The binder covered a mostly helical patch of its target, together with the loop that followed it, a surface where proline, threonine, valine and phenylalanine lay among charged side chains. The target was a MoaD/ThiS family protein from Euzebya, possibly a single domain of it, and the binder was a nanobody (VHH). All structures and changes in binding described here were computed, and none was measured.

Target sequence: MASTTVRLPGVLRPAIGGVREVSVNGTTVREAVEDLCRQHPTLTVRLFDEDGHLRRHVLCVHNGATTRLDDELALADGDELAILPAVSGG

Starting nanobody: EVQLVESGGGLVQPGGSLRLSCAASGRTDSILAMGWFRQAPGQEREFVALIEWGTDTADYSDSAKGRFTISRDNAKNTVYLQMNSLKPEDTGVYFCAAVAFDRAIRYYWGQGTQVTVSS

A model of the two together, with the target as the first chain:
Amino acid sequence: MASTTVRLPGVLRPAIGGVREVSVNGTTVREAVEDLCRQHPTLTVRLFDEDGHLRRHVLCVHNGATTRLDDELALADGDELAILPAVSGG
Amino acid sequence: EVQLVESGGGLVQPGGSLRLSCAASGRTDSILAMGWFRQAPGQEREFVALIEWGTDTADYSDSAKGRFTISRDNAKNTVYLQMNSLKPEDTGVYFCAAVAFDRAIRYYWGQGTQVTVSS
């Protein structure tokens, strides 16, 4: 079972009691973020839009490369995903 | 599917209080969290508060912190929003939301209840 560590930015940590990292399961970025939100449902409003899609403006770093959360990038066991603070993209 | 029914909106003076209620029915076993969003005329819908189903864990927007309190009654499948120290900028339609998981994250929405804060 593949597991990925998700690091949370400071602005999201209060929603889940100050937790900085969460271990999640998933074979893609989307699946990993869905697992994160199953474990911590309060994060959902920060990561998913009203239609249930990942928010396009949220960026993350996957193994050193910046990408968007809505990408269906594959994840391997032991990968790391760092969610970046939301930056308003007008 | 999940149906949400809000109540408790109204007209109130600045500094006043209101308590909103939202009862869930239908496939409520899929609900992970419930809460509230609001929308003022000409604005996008914005997050207000969300509470996890089954715990006391809640999250609030910056504008709600310290003034609003979200709570739940699992026996009634109901969430409440106690709004104190209301300001004119709190005026808007308040929508109950349920975050559910059934193979994917989904939101369910109520029809909305009007809150007007005005002298």
């Amino acid at each position: 079972m593949a597991s990925t560590t998700v690091r949370l930015p400071g602005v999201l940590r209060p929603a889940i009691g100050g937790v900085r990292e969460v271990s999640v399961n998933g074979t893609t970025v989307r699946e990993a973020v869905e697992d994160l939100c199953r474990q911590h449902p309060t994060l959902t409003v920060r990561l998913f839009d009203e239609d249930g899609h990942l928010r396009r403006h949220v960026l993350c770093v996957h193994n050193g490369a910046t990408t968007r959360l809505d990408d269906e990038l594959a994840l391997a066991d032991g990968d790391e995903l760092a969610i970046l603070p939301a930056v308003s993209g007008g | 599917e999940v149906q949400l029914v809000e109540s408790g909106g109204g007209l109130v003076q600045p500094g006043g209080s209101l308590r909103l209620s939202c009862a869930a029915s239908g496939r409520t076993d899929s609900i992970l969290a419930m809460g509230w969003f609001r929308q003022a005329p000409g604005q996008e819908r914005e997050f207000v508060a969300l509470i996890e189903w089954g715990t006391d864990t809640a999250d609030y927007s910056d504008s709600a912190k310290g003034r609003f309190t979200i709570s739940r009654d699992n026996a009634k499948n109901t969430v409440y929003l106690q709004m104190n120290s209301l300001k004119p900028e709190d005026t808007g339609v308040y929508f109950c939301a349920a975050v559910a998981f059934d193979r994917a994250i989904r939101y369910y929405w109520g029809q909305g209840t009007q809150v007007t804060v005005s002298s």

Residues were numbered sequentially along each chain, not by an antibody scheme. In the starting model, the binder's CDR1 lay against target Arg38 and Pro41, and CDR2 covered Ala15, Pro41, Thr42 and Arg46. CDR3 ran from target Arg38 across Thr44 and Val45 to Phe48 and Glu50 in the loop. The framework also took part, with binder Phe37 and Phe47 on target Val45, and binder Arg45 and Trp109 at target Glu50.

The first design combined L50K, D59G, I105A and Y107R, and the modelled interface deteriorated sharply relative to the start. In CDR2, Leu50 had rested on target Thr42 and Asp59 had formed a salt bridge with target Arg46. In CDR3, Ile105 had lain against target Phe48, while Tyr107 had hydrogen-bonded to the target backbone at Thr44 and Phe48. The variant could not be placed reliably, so its contacts were unknown and no single edit could be blamed.

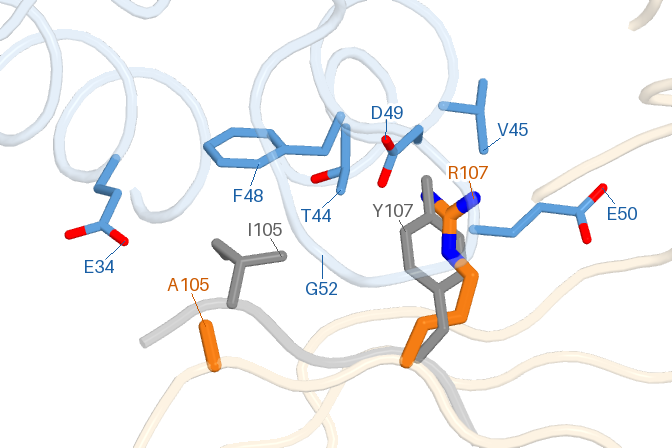
Y107R and I105A laid onto the earlier pose, with old side chains in gray, new ones in orange, and target residues including Thr44, Phe48 and Glu50 in blue. The close-ups each come from a single predicted structure, whose polar contacts are dashed; the text goes by what most predictions agree on, which may be fewer bonds.

E52A, in CDR2, improved the modelled interface. The glutamate had packed against target Pro41 and Thr42 without a salt bridge. Alanine kept the Pro41 contact, and binder Ile105 gained one with target Thr44. A small nonpolar group probably suited the proline ring better than a carboxylate, which is costly to shield from water. This design became the running best.

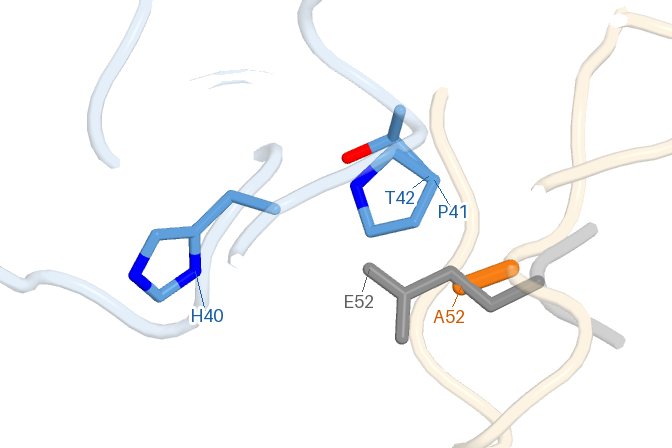
E52A beside target His40, Pro41 and Thr42.

With A33Y, A58F, V99Y and I105L added together, the modelled interface deteriorated greatly. Binder Ala33 had sat on target Pro41, Val99 on Thr44, and Ile105 on Thr44 and Phe48, while Ala58 had only grazed the surface. No dependable pose emerged. Aromatic rings may have crowded places that fitted small side chains, although the edits could not be judged separately.

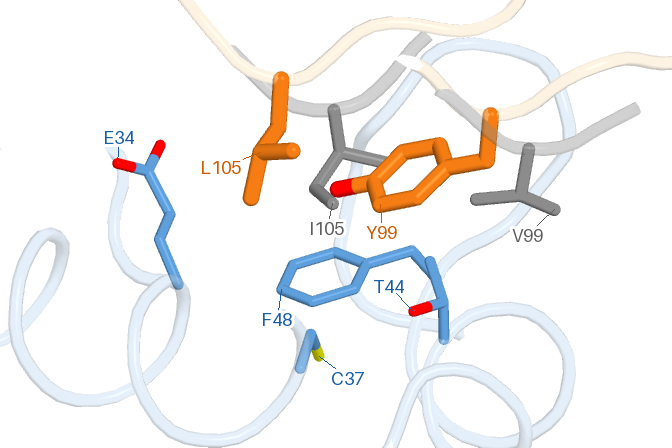
I105L and V99Y with target Glu34, Cys37, Thr44 and Phe48.

A design carrying L32R, L50V, D59T and Y107D also made the modelled interface much worse. Binder Leu32 had packed against target Arg38 and Pro41, and Leu50 against Thr42 and Val45. The edits removed the binder's Asp59 charge and Tyr107 ring, and would have put an arginine near target Arg38 and an aspartate near target Asp49 and Glu50. Repulsion between like charges was plausible, but there was no trustworthy pose to confirm it.

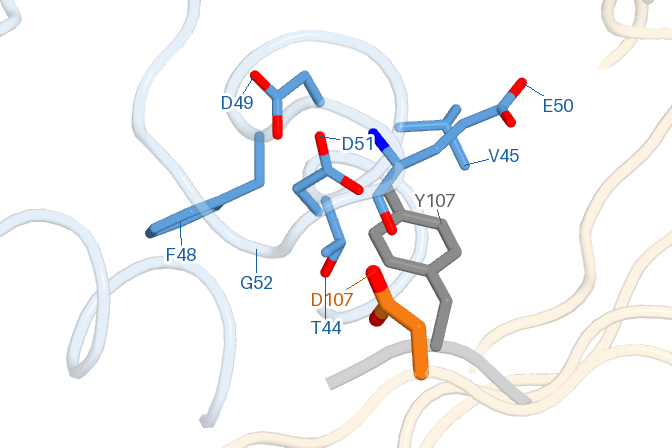
Y107D laid onto the earlier pose, near target Thr44, Phe48, Asp49 and Glu50.

R103P left the modelled interface essentially unchanged. Neither arginine nor proline at this CDR3 position made lasting contact with the target, which probably explained the tolerance. Binder Ile105 lost its contact with target Thr44 at no evident cost. The edit was not kept.

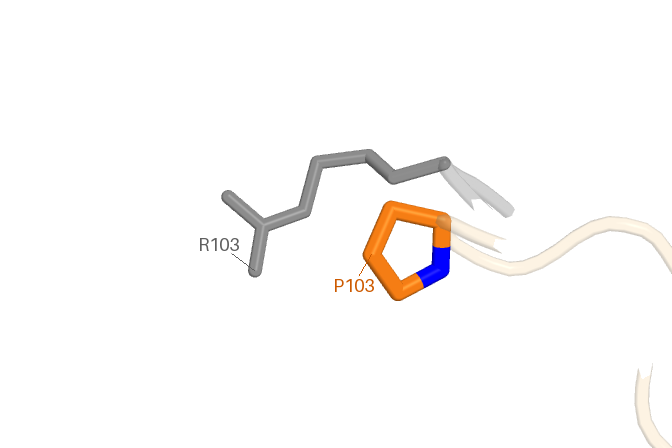
R103P, with no target residue near enough to be drawn.

L32Y, I51L, F101A and I105A together brought a large deterioration in the modelled interface. Binder Phe101 had covered target Glu34 and Arg38, and Ile105 had covered Thr44 and Phe48, so the alanines stripped much of the nonpolar surface from CDR3. The edits also enlarged binder Leu32, next to target Arg38 and Pro41, and altered the peripheral Ile51. Without a reliable placement, their shares in the loss remained unclear.

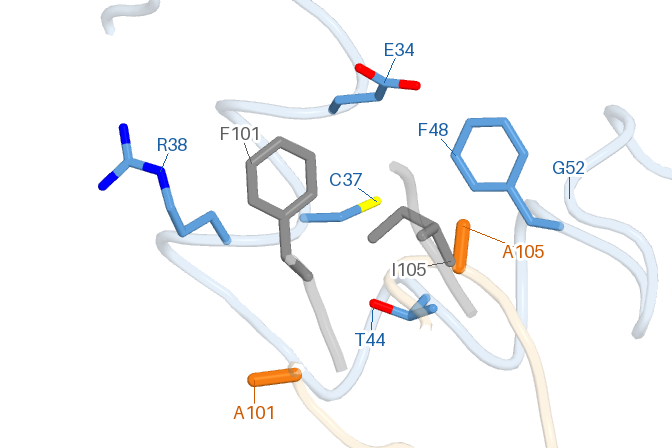
I105A and F101A with target Glu34, Arg38, Thr44 and Phe48.

After A52Y alone, the modelled interface deteriorated severely. Alanine had fitted against target Pro41, whereas the tyrosine variant found no convincing pose. Since alanine had also outperformed glutamate, the likely reading was that this position had little room for a long or bulky side chain.

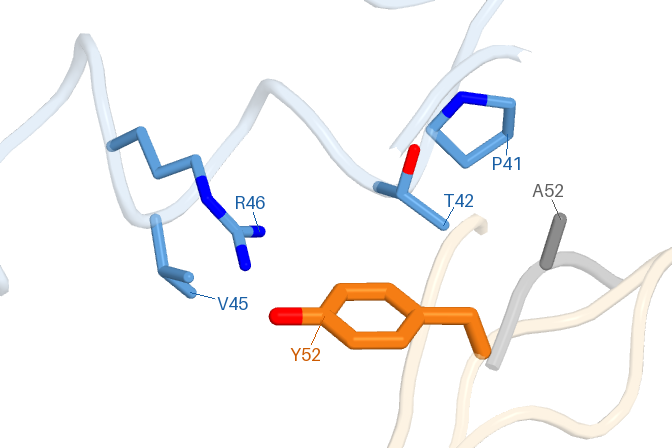
A52Y near target Pro41, Thr42, Val45 and Arg46.

The single edit Y107V caused the modelled interface to deteriorate steeply. The tyrosine had lain across target Thr44, Val45, Asp49 and Glu50 and hydrogen-bonded to the backbone of Thr44 and Phe48. With valine the complex could not be modelled with confidence, presumably because a short, branched side chain offered neither the ring's reach nor its hydroxyl.

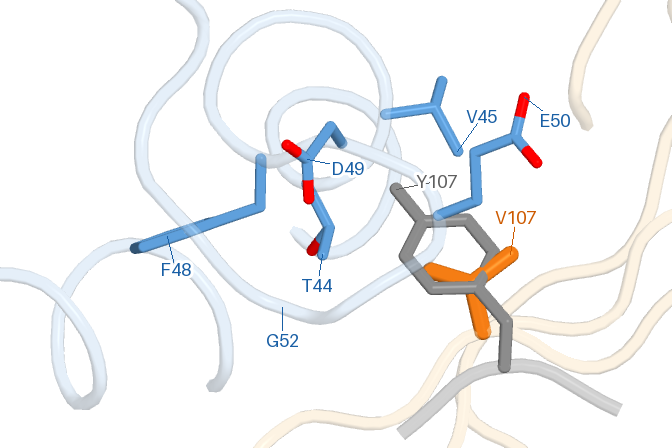
Y107V with target Thr44, Val45, Phe48, Asp49 and Glu50.

With F101L in CDR3, the modelled interface improved. Leucine packed against target Glu34 and Arg38, as phenylalanine had, and the differences appeared elsewhere. Binder Leu32 reached target Cys37, and binder Tyr107 gained a hydrogen bond to target Arg55 while losing the one to the Thr44 backbone. The salt bridge from binder Arg45 to target Glu50 was also lost. Leucine may have fitted the aliphatic stems of Glu34 and Arg38 better than a flat ring did, letting its neighbours settle differently. The running best now carried E52A and F101L.

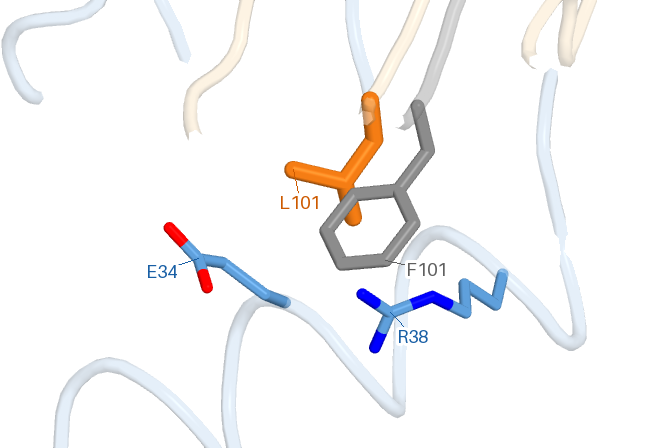
F101L beside target Glu34 and Arg38.

The next design introduced L32I, L50Y, D59N and I105R, and its modelled interface deteriorated heavily. Binder Leu32 had contacted target Cys37, Arg38 and Pro41, Leu50 had contacted Thr42 and Val45, and Ile105 had contacted Thr44, Phe48 and Gly52. The edits changed the shape, size or charge of these aliphatic residues and neutralized the partner of target Arg46. Any of this could have mattered, and the pose was too uncertain to tell.

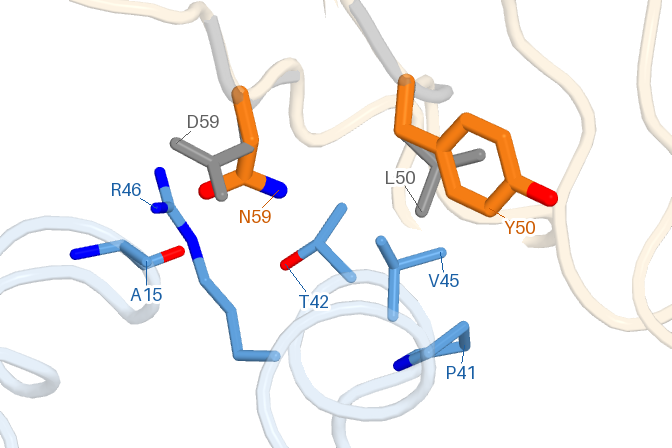
L50Y and D59N laid onto the earlier pose, near target Ala15, Thr42, Val45 and Arg46.

A58Y made no appreciable difference to the modelled interface. Alanine at this CDR2 position had only brushed target Thr42, and tyrosine did no more than brush Ala15 and Thr42. The ring apparently found space at the rim but little to pack against, and the running best stayed as it was.

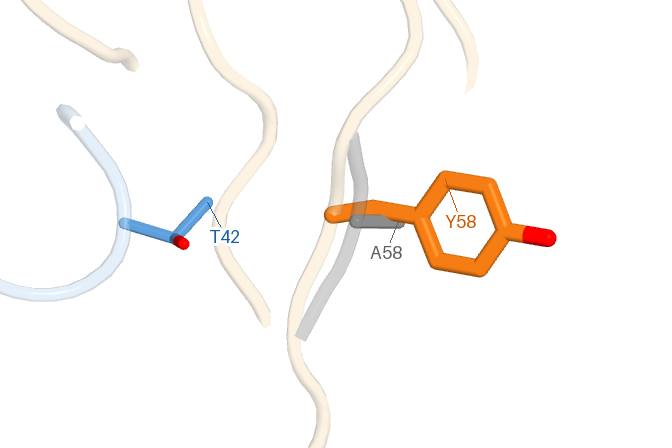
A58Y near target Thr42.

V99D produced a major deterioration of the modelled interface. This CDR3 valine had packed on target Thr44, and the aspartate variant had no well-defined pose. The two side chains are similar in size, so the probable cause was a charge placed where nonpolar packing had been.

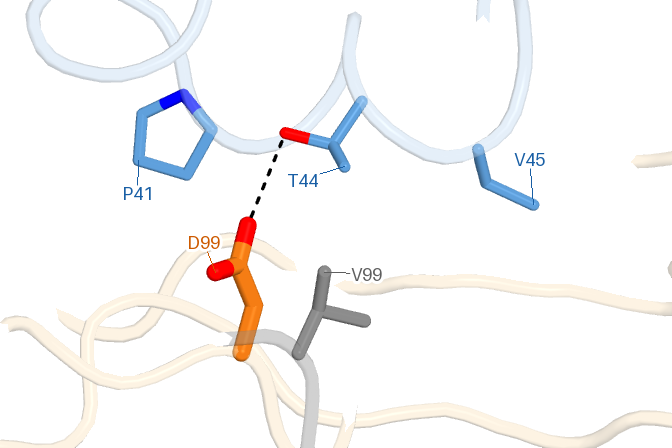
V99D with target Pro41, Thr44 and Val45.

Under L101Y the modelled interface deteriorated. Tyrosine still lay on target Glu34 and Arg38 and even added a hydrogen bond to Arg38. However, binder Leu32 lost target Cys37, and binder Tyr107 switched from target Arg55 back to the Thr44 backbone. This resembled the arrangement with phenylalanine, suggesting that an aromatic ring imposed a poorer fit for which the added bond did not compensate.

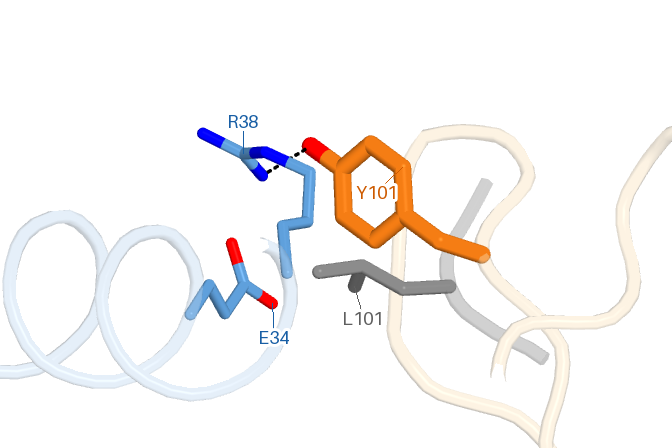
L101Y beside target Glu34 and Arg38.

L101A, at the same position, left the modelled interface far worse. Alanine lost target Glu34 and scarcely reached Arg38. Binder Ile105 shifted from target Thr44 to Glu34, Leu32 lost Cys37, and Tyr107 gave up Arg55 for packing and a backbone hydrogen bond at Thr44. These rearrangements seemed unable to replace the packing that leucine had supplied.

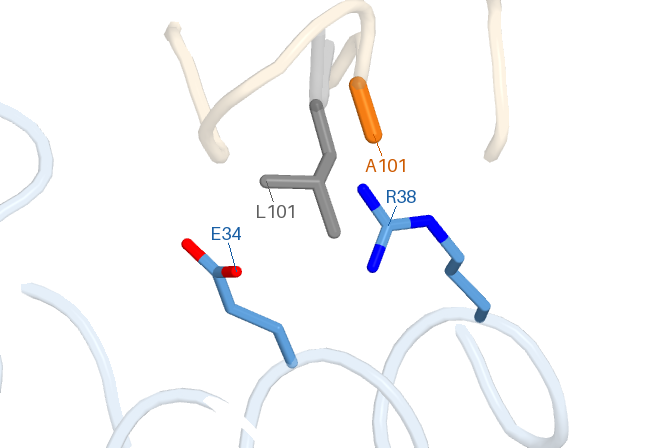
L101A beside target Glu34 and Arg38.

When L101V was tried, the modelled interface again deteriorated sharply. Valine kept target Arg38 but not Glu34, and the contacts from binder Leu32 to target Cys37 and from binder Tyr107 to target Arg55 disappeared. Taken together, the variants suggested that this position needed enough length to span Glu34 and Arg38, and that falling short cost more than carrying a ring. Leucine was retained.

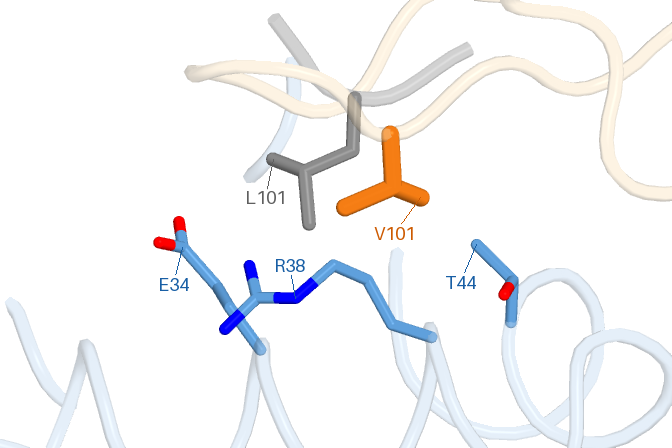
L101V with target Glu34, Arg38 and Thr44.

The modelled interface held steady with A58S. Serine, like alanine, made only glancing contact with target Thr42. As neither a small polar residue nor a large aromatic one had mattered, this side chain appeared to contribute little, and alanine stayed.

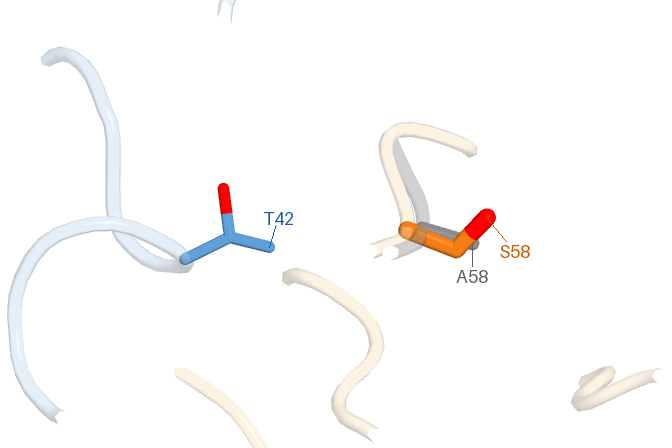
A58S near target Thr42.

Y107V was then repeated on the running best that contained Leu101, and the modelled interface deteriorated drastically. Here the tyrosine had packed against target Val45, Asp49 and Glu50, with hydrogen bonds to Arg55 and the Phe48 backbone. Valine once more gave no credible pose. The dependence on tyrosine thus persisted even though its hydrogen-bond partners had partly changed.

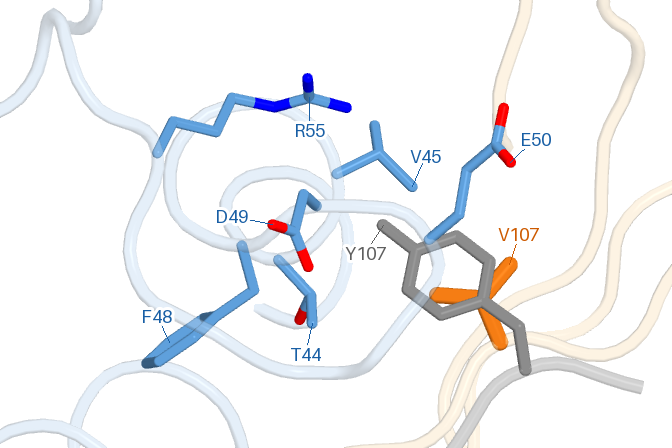
Y107V with target Val45, Phe48, Asp49, Glu50 and Arg55.

A design combining M34I, T55G, R103P and A104T improved the modelled interface. None of the replaced binder residues had been in steady contact with the target, and of the new ones only Thr104 touched it, lightly, at Arg30 and Glu34. Elsewhere, binder Arg45 regained its salt bridge with target Glu50, binder Leu32 exchanged target Pro41 for Thr44, and binder Ile105 lost Thr44. An indirect effect on loop shape was possible, but the contacts did not clearly explain the gain, and no single edit could be credited. All four were carried forward.

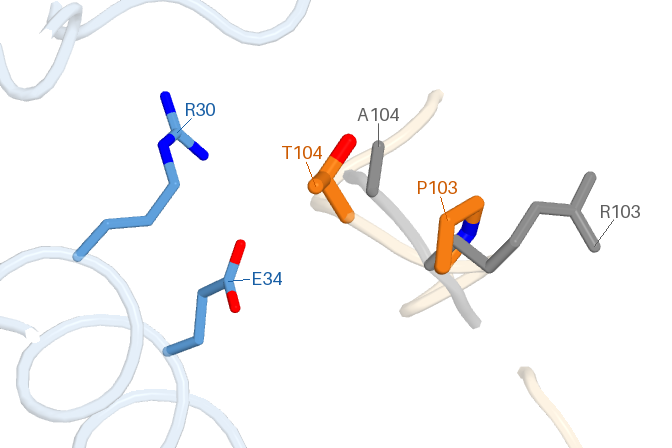
A104T and R103P with target Arg30 and Glu34.

That design was the best overall, carrying M34I, E52A, T55G, F101L, R103P and A104T. Its interface was predicted with confidence and was far better than the one modelled for the starting nanobody.

Final nanobody: EVQLVESGGGLVQPGGSLRLSCAASGRTDSILAIGWFRQAPGQEREFVALIAWGGDTADYSDSAKGRFTISRDNAKNTVYLQMNSLKPEDTGVYFCAAVALDPTIRYYWGQGTQVTVSS

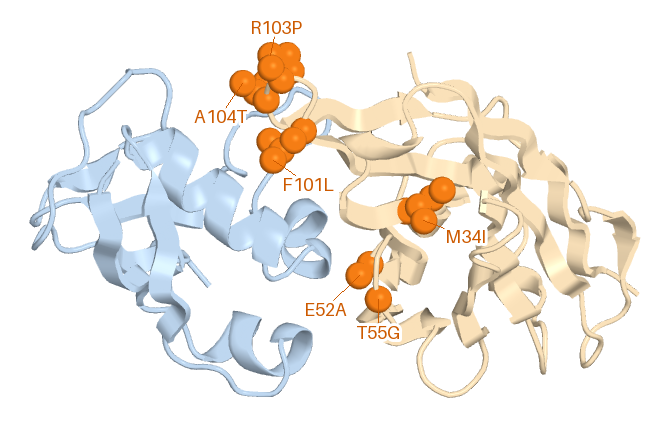
The whole final complex, with the target in pale blue, the binder in pale orange, and side chains that differ from the start as orange spheres.

Against this target, the predictions favored closely fitted nonpolar side chains on the helical patch and a tyrosine at the adjoining loop. The clearest evidence came from single edits. Binder position 107 needed to keep its tyrosine, which packed on target Val45, Asp49 and Glu50 and hydrogen-bonded to Arg55 and the Phe48 backbone. Position 101 did best with leucine by target Glu34, position 99 with valine on Thr44, and position 52 with a small alanine on Pro41.

The rest of the final modelled interface was tested only in groups or not at all. Binder Leu32 lay on target Cys37, Arg38 and Thr44, Ala33 on Pro41, and Ile105 on Phe48, while binder Phe37, Phe47 and Leu50 gathered around target Val45. Salt bridges joined binder Asp59 to target Arg46 and binder Arg45 to target Glu50, against which binder Trp109 also packed. Binder positions 58 and 103 tolerated the substitutions tried. The predictions argued against bulk at 52, a negative charge at 99, a short or aromatic side chain at 101, the loss of tyrosine at 107, and replacing several contacting residues at once.